The target is Cas2, a bacterial CRISPR-associated endoribonuclease. Its binding site spans a helical surface and the neighbouring strands, and the binder is a nanobody.

Target sequence: MTSTKVRLFIITYDITDDKRLRRVFEYLKQWGQHVQYSVFACALGPTSLATVKTELDALIHHDDDQVLFFDLGAEASRAQRAIDYLGVPFGPKQRKAIVL

Starting nanobody: EVQLVESGGGVVQPGGSLRLSCAASGFTLSTYGTYWYRQAAGIERELIASITKDGIIIYVDSVKGRFTISRDNSENTMYLQMNSLRAEDTGLYYCAKLERIPWSGGPFYYAVIYWGQGTLVTVSS

Structure prediction before any mutation:
Amino acid sequence: MTSTKVRLFIITYDITDDKRLRRVFEYLKQWGQHVQYSVFACALGPTSLATVKTELDALIHHDDDQVLFFDLGAEASRAQRAIDYLGVPFGPKQRKAIVL
Amino acid sequence: EVQLVESGGGVVQPGGSLRLSCAASGFTLSTYGTYWYRQAAGIERELIASITKDGIIIYVDSVKGRFTISRDNSENTMYLQMNSLRAEDTGLYYCAKLERIPWSGGPFYYAVIYWGQGTLVTVSS
Repeated sequence: MTSTKVRLFIITYDITDDKRLRRVFEYLKQWGQHVQYSVFACALGPTSLATVKTELDALIHHDDDQVLFFDLGAEASRAQRAIDYLGVPFGPKQRKAIVL
Repeated sequence: EVQLVESGGGVVQPGGSLRLSCAASGFTLSTYGTYWYRQAAGIERELIASITKDGIIIYVDSVKGRFTISRDNSENTMYLQMNSLRAEDTGLYYCAKLERIPWSGGPFYYAVIYWGQGTLVTVSS
């Protein structure tokens, strides 16, 4: 059952250590879709957002690393239209299939 | 029929230990990120520990060094070993798993958290 409180976030990160960078990348794969280097699109409800923030906070070094959350709203069609692109198409155009 | 069943809760004195179990059925535990949350009266559920699909273990600061999360894949069961328990650890403990589903039929995924029924831990003198 999908909550009406689900919002699309673009999560970007700038992590200065290669090991922490890989850990953040592997962590975010379970929550959303990898868009490009250090950029994920994650549709998250309130509990999921709190979990992601708590766990990312545990994975990064606060003096060195930065994670940004861009809230694109709760309406999927409007959120999708907020992302324009040049070059390789955004989203499921990873050549073959939308991942289930 | 995905199910998560927590057990092992009880009453314990401060400084004591408990080991919680989360038996999974209807799915293979090791193929998902799995989590322990707890809920004290009047407070929202809070994350305390997790194992990601790729094996990364994460603890929140309040339990780090006292709690240990582990997984036995042959038993399809996750555990939480709780040591040096404090009164503020009192609450209902839930295990949970994460699954991704398409959001509104579009290219984005919504992460769905499936909850167990919870097991009660009471730390009192």

Numbering is sequential along each chain, not by an antibody scheme, and residues belong to the binder unless identified as the target's. At the start, CDR1, CDR2 and several framework residues face the helices, while CDR3 reaches across the strands. All structures and outcomes here are computed predictions, so experiments might show something different. Each variant is made from the running best and compared with it.

Q: Is this binder improved by D54N?

A: It appears not; predicted binding is about the same, so the starting design stays. D54 in CDR2 lies near target E26, and asparagine removes that pairing of negative charges. The variant cannot be placed reliably on the target, so its contacts are unknown.

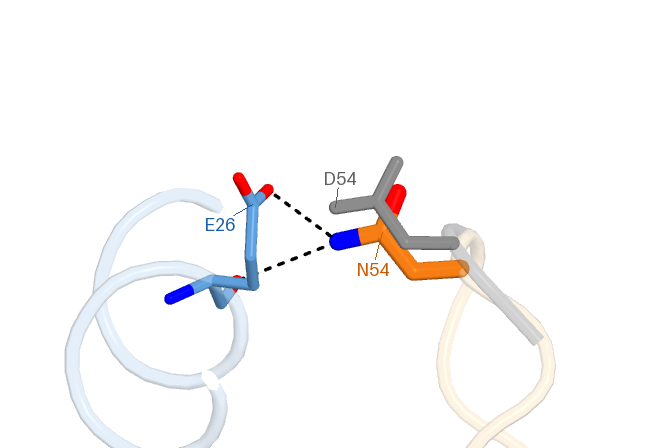
D54N beside target E26, with the old side chain in gray, the new one in orange and the target in blue. In every panel, a dashed line is a polar contact in that particular model; a bond that most other predictions lack is treated as absent in the text.

Q: True or false: with S50K and P107F, the binder no longer binds as well as the running best.

A: True; it is predicted to bind less well, and its placement is uncertain. S50 in CDR2 hydrogen-bonds to target E55, and P107 in CDR3 rests against target Q80 and P92. Either larger replacement might crowd the interface, even though lysine's charge complements glutamate.

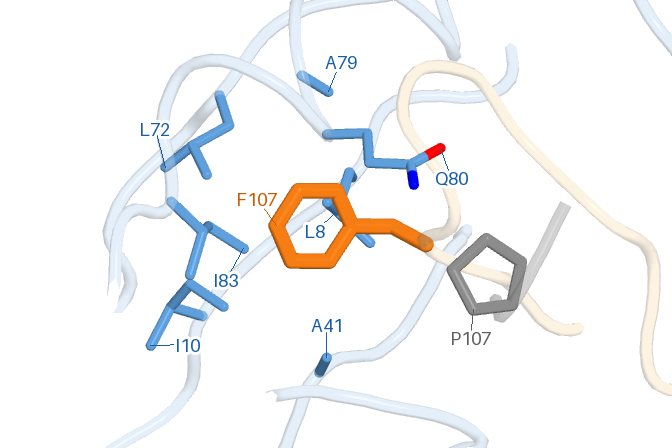
P107F laid onto the earlier design's pose, among target L8, A41, Q80 and I83.

Q: Summarise the binding consequence of I56L with Y110V.

A: Predicted binding is greatly enhanced, and this becomes the running best. Residue 56 in CDR2 shifts from target R23 to target L59, a more hydrophobic partner. In CDR3, V110 keeps tyrosine's contacts with target V6 and A43, Y109 gains a backbone hydrogen bond to target Q33, and I113 reaches target T47. The smaller valine may help the loop settle, but either mutation could be responsible.

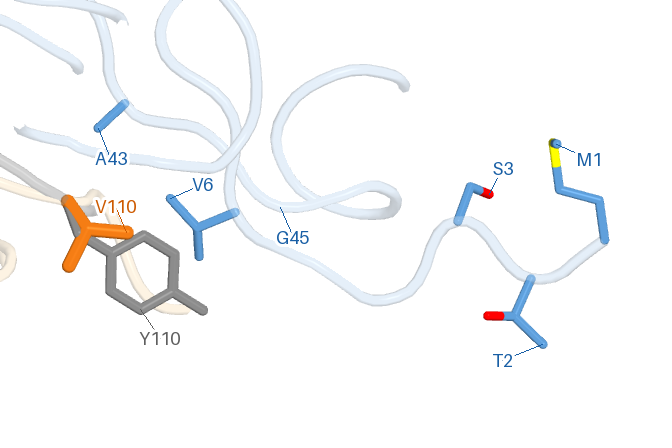
Y110V with target V6, A43 and G45.

Q: State whether P107V is favourable or unfavourable for binding.

A: Neither; it is modelled as neutral and is not kept. Valine preserves the packing against target Q80 and P92 but lacks proline's backbone hydrogen bond to target Q33. The proline ring itself seems dispensable.

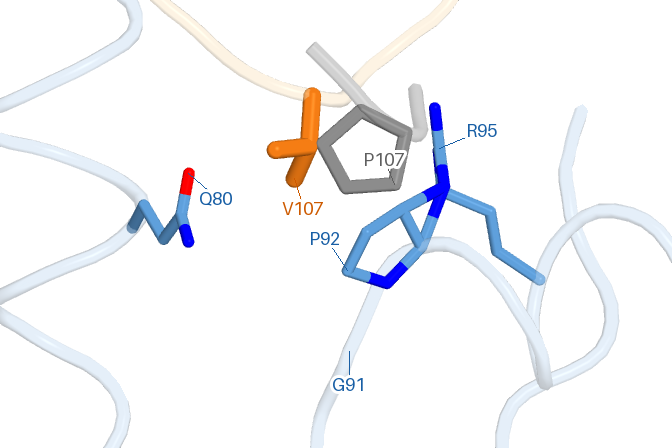
P107V with target Q80 and P92.

Q: What happens to binding with S50D and P107Q?

A: It is predicted to fall sharply, with no dependable bound arrangement. Aspartate puts a negative charge where serine hydrogen-bonds to target E55, so repulsion is plausible. Glutamine may also disturb proline's contacts with target Q33, Q80 and P92.

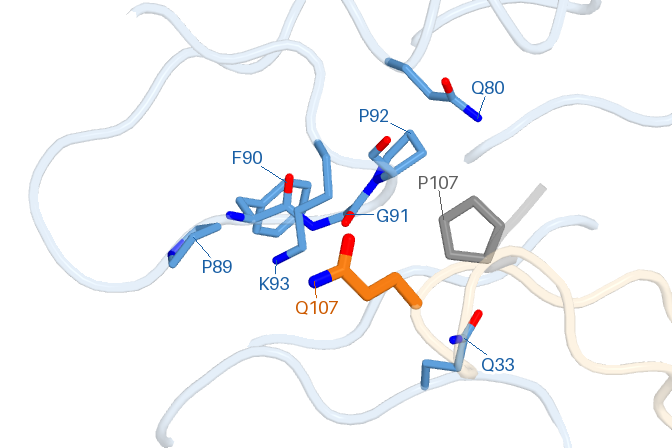
P107Q laid onto the earlier design's pose, near target Q33, Q80 and P92.

Q: Is this binder improved by R100W?

A: It appears not; computed binding hardly changes, and the running best stands. R100 in CDR3 hydrogen-bonds to the target backbone at K29 and G32. Tryptophan instead bonds to the backbone of target Q30 and lies across target Q30 to Q33 and R95. Y35 loses its hydrogen bond to target Q30 while K53 gains one, so gains and losses may cancel.

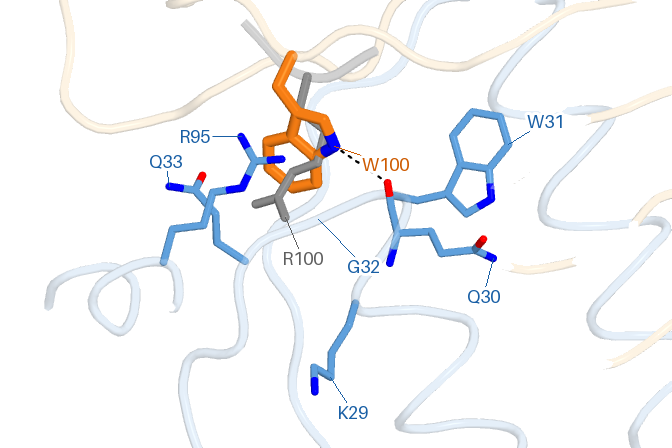
R100W with target K29 to Q33 and R95.

Q: True or false: with K53E and F108M, the binder no longer binds as well as the running best.

A: False; it is expected to bind about as well, and neither mutation is kept. In CDR3, methionine retains the ring's contacts with target L8 and F90 but gives up target A41, Q80 and P92. In CDR2, residue 53 goes from grazing target Q30 to making a backbone hydrogen bond with it, which may compensate.

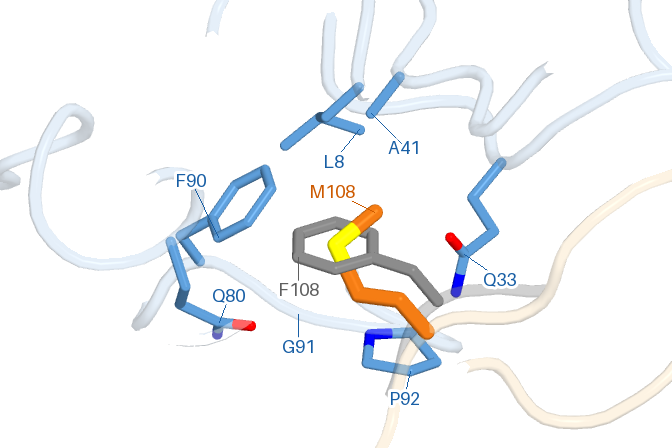
F108M among target L8, A41, Q80 and F90.

Q: Summarise the binding consequence of S104R with V110E.

A: Predicted binding is essentially unaltered, so the running best stays. Where S104 in CDR3 only brushes target A76, arginine packs against it and hydrogen-bonds to the backbone of target A74. E110 keeps contact with target V6 but loses target A43, possibly offsetting that gain.

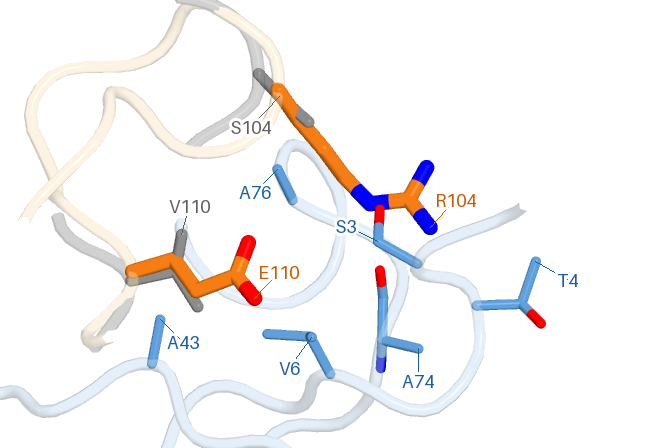
V110E and S104R with target V6, A43, A74 and A76.

Q: State whether Y109S is favourable or unfavourable for binding.

A: Neither; the prediction is neutral, and tyrosine stays. Serine loses the ring's packing against target Q33 but keeps the backbone hydrogen bond to it. This suggests that the main chain matters more here than the side chain.

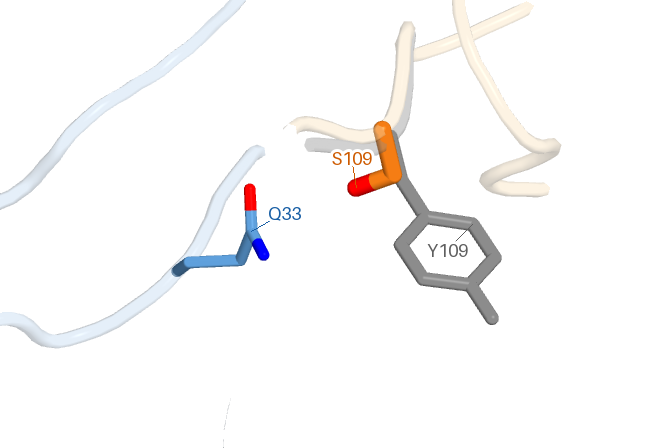
Y109S beside target Q33.

Q: What happens to binding in the S50A variant?

A: Predicted binding drops steeply, and no reliable complex emerges. Alanine removes just the hydroxyl that hydrogen-bonds to target E55. Because this small change comes alone, it is good evidence that the bond helps anchor CDR2.

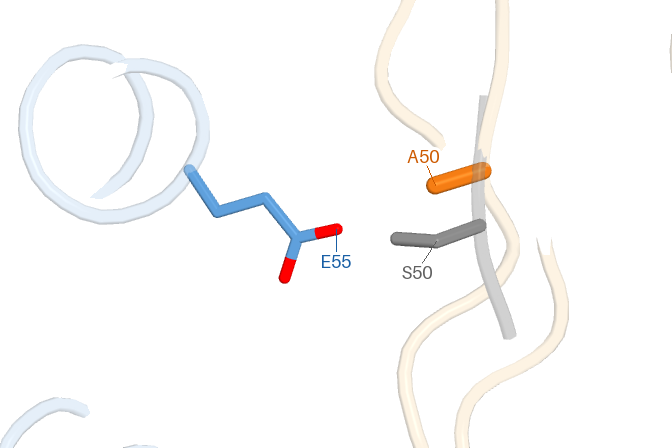
S50A beside target E55.

Q: Is this binder improved by I58Q with I113S?

A: It appears not; modelled binding worsens. In CDR2, Q58 gains a hydrogen bond to target E55 but loses isoleucine's contact with target Y27. S113 lets go of target T47 and S48, and framework W115 also loses target T47. The new polar bond apparently cannot repay the lost packing, though neither mutation can be blamed alone.

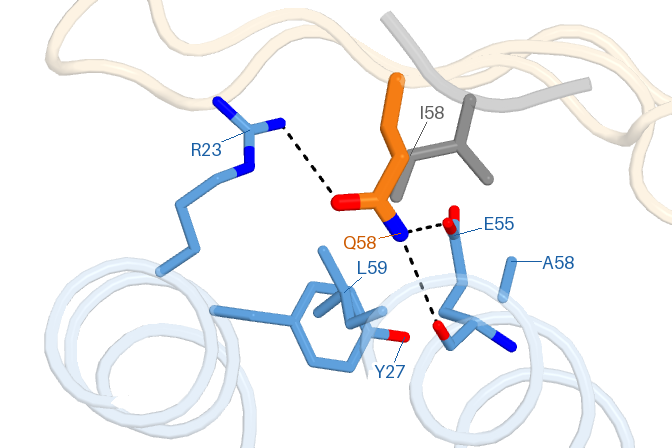
I58Q with target Y27, E55 and L59.

Q: True or false: with F108L, the binder no longer binds as well as the running best.

A: False; it is predicted to bind about equally, and phenylalanine stays. Leucine still meets target L8, Q80 and F90, adding target Q33 while losing target A41 and P92. This patch seems to accept a sizeable hydrophobic side chain without requiring a ring.

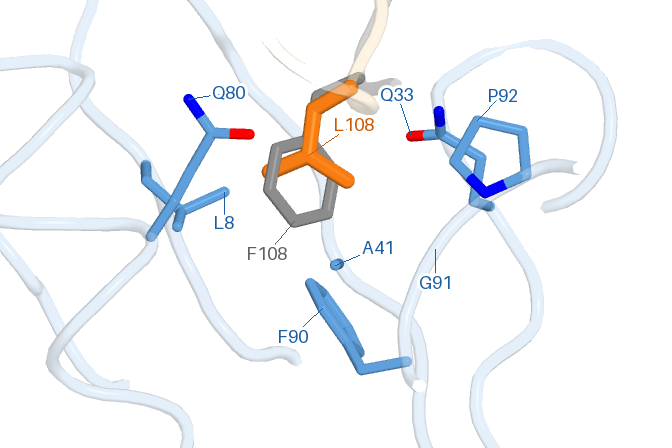
F108L among target L8, Q33, Q80 and F90.

Q: Summarise the binding consequence of R100L with A111G.

A: Computed binding is enhanced, giving a new running best. L100 exchanges arginine's hydrogen bonds for packing against target Q30, W31 and G32. G111 in CDR3 loses alanine's contact with target W31 but keeps its backbone bonds to target A43 and S48. The hydrogen bond to target Q30 passes from Y35 to the K53 backbone. Leucine may suit the target's tryptophan while glycine makes room, but their contributions are not separated.

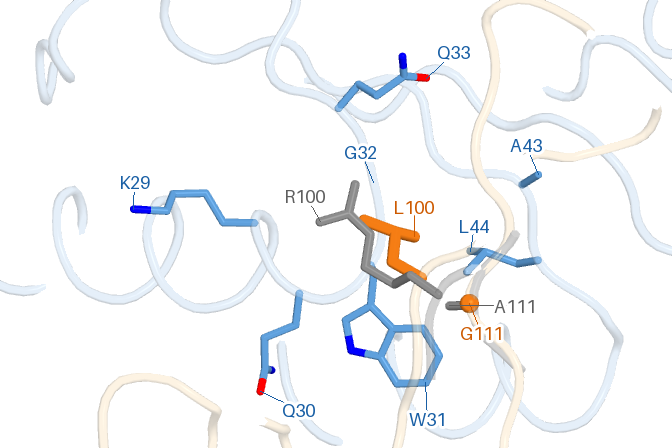
R100L and A111G with target Q30, W31, G32 and A43.

Q: State whether L100W with Y109P is favourable or unfavourable for binding.

A: Strongly unfavourable in the prediction, which finds no trustworthy placement. L100 lies against target W31, and Y109 makes backbone hydrogen bonds to target Q33 and A43. Proline has no amide hydrogen and restricts the main chain, so it could break that pairing. It is the likelier cause, since W100 is tolerated in an earlier background.

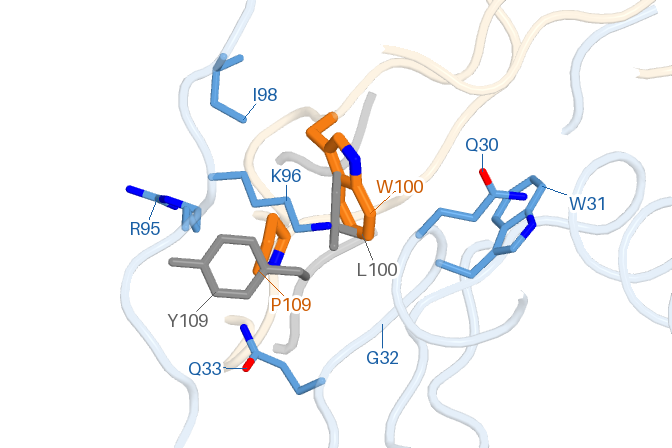
L100W and Y109P with target Q30 to Q33 and R95.

Q: What happens to binding in the Y35I variant?

A: It is predicted to go up, and this becomes the running best. Y35 in CDR1 presses against target T51, whereas isoleucine only skims target W31 and T51. The contacts do not explain the gain; perhaps tyrosine, now without its hydrogen bond, is needlessly bulky.

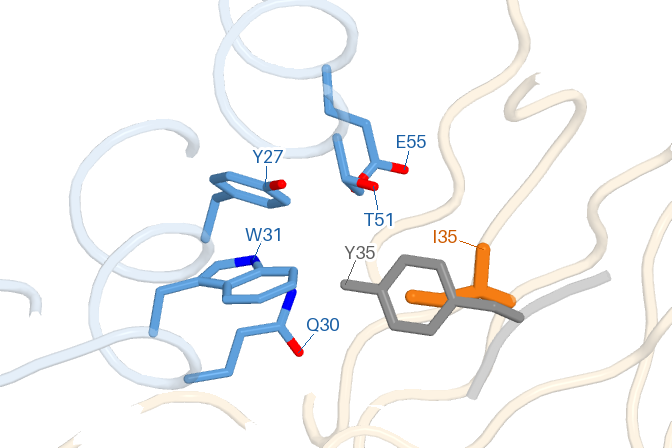
Y35I with target Q30, W31 and T51.

Q: Is this binder improved by L98S with V110F?

A: It appears not; predicted binding worsens greatly, and the bound position becomes uncertain. In CDR3, serine removes the leucine that covers target Q30 and W31, while phenylalanine returns a large ring to the spot beside target V6 and A43. Lost packing, crowding or both could be responsible.

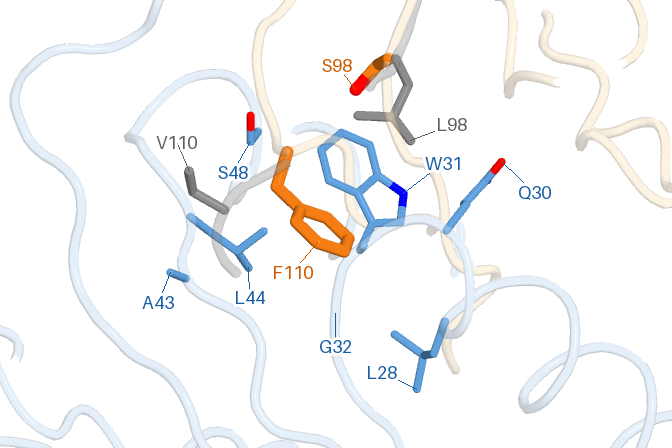
V110F and L98S laid onto the earlier design's pose, near target Q30, W31 and A43.

Q: True or false: with S104P and V112D, the binder no longer binds as well as the running best.

A: False; it is predicted to bind better, and both CDR3 mutations are carried forward. P104 brushes target A76 just as serine does, and D112 grazes target S48 where valine has no lasting contact. These contacts leave the gain unexplained, although proline might stiffen the loop in a useful shape.

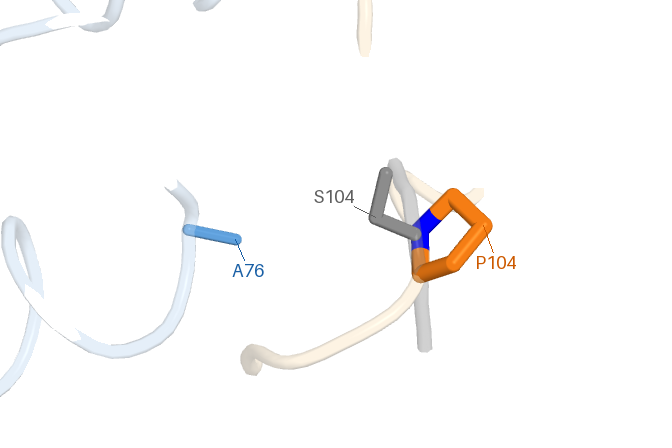
S104P beside target A76.

Q: Summarise the binding consequence of T34S with G111R.

A: Modelled binding is greatly reduced. Residue 34 in CDR1 has no stable target contact in either form. R111 keeps glycine's backbone bonds and reaches target Q30 and W31, but K53 and L100 lose their respective contacts with those residues. Arginine may displace useful neighbours, though an internal effect of T34S cannot be excluded.

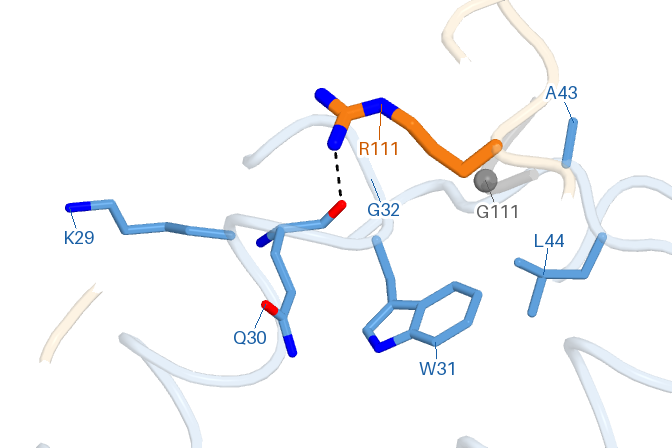
G111R with target Q30, W31 and A43.

Q: State whether D54A is favourable or unfavourable for binding.

A: It is predicted to be very unfavourable. Alanine removes the negative charge near target E26, yet K53 loses its backbone bond to target Q30, and W103 and F108 lose target R7 and A76 respectively. Since asparagine is neutral here in the starting design, a small polar side chain may support the shape of CDR2 regardless of charge.

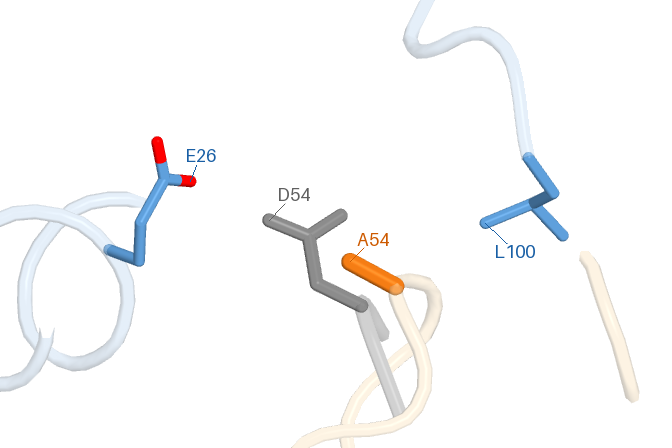
D54A with target E26 and the target's own L100.

The best design overall carries Y35I, I56L, R100L, S104P, Y110V, A111G and V112D. It is predicted to bind far better than the start, with a confidently modelled interface.

Final sequence: EVQLVESGGGVVQPGGSLRLSCAASGFTLSTYGTIWYRQAAGIERELIASITKDGLIIYVDSVKGRFTISRDNSENTMYLQMNSLRAEDTGLYYCAKLELIPWPGGPFYVGDIYWGQGTLVTVSS

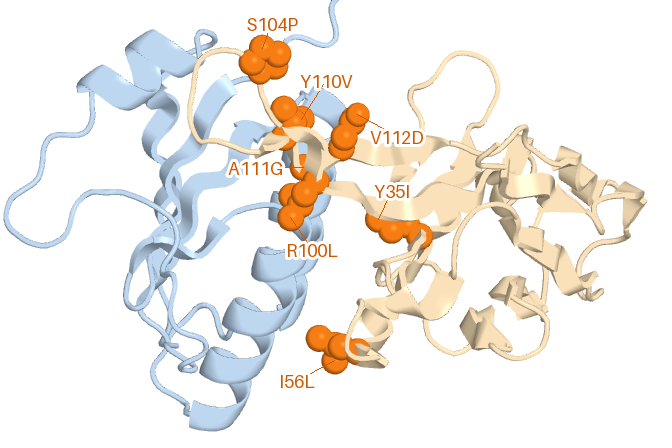
The whole final complex, with the target in pale blue, the binder in pale orange and side chains that differ from the start as orange spheres.

On the target's helices, the predictions favour a polar anchor surrounded by hydrophobic packing. S50 supplies a hydroxyl to target E55, and Y37 hydrogen-bonds to target T51. I58 covers target Y27 and L59, I113 and W115 meet target T47, and the aliphatic I35, L98 and L100 gather around target W31.

Along the strands, they favour a CDR3 whose backbone at 109 and 111 pairs with target A43, with a compact side chain at 110 and little or none at 111. Position 108 suits a hydrophobic residue such as phenylalanine or leucine against target L8 and F90. W103 packs broadly beside it, although no variant tests its importance.

The predictions argue against removing the hydroxyl at 50 or putting alanine at 54, even to relieve an apparent charge conflict. Less certainly, because these mutations come in pairs, they disfavour charge at 50, proline at 109, a ring at 110, a long side chain at 111, and polar replacements at 58, 98 and 113.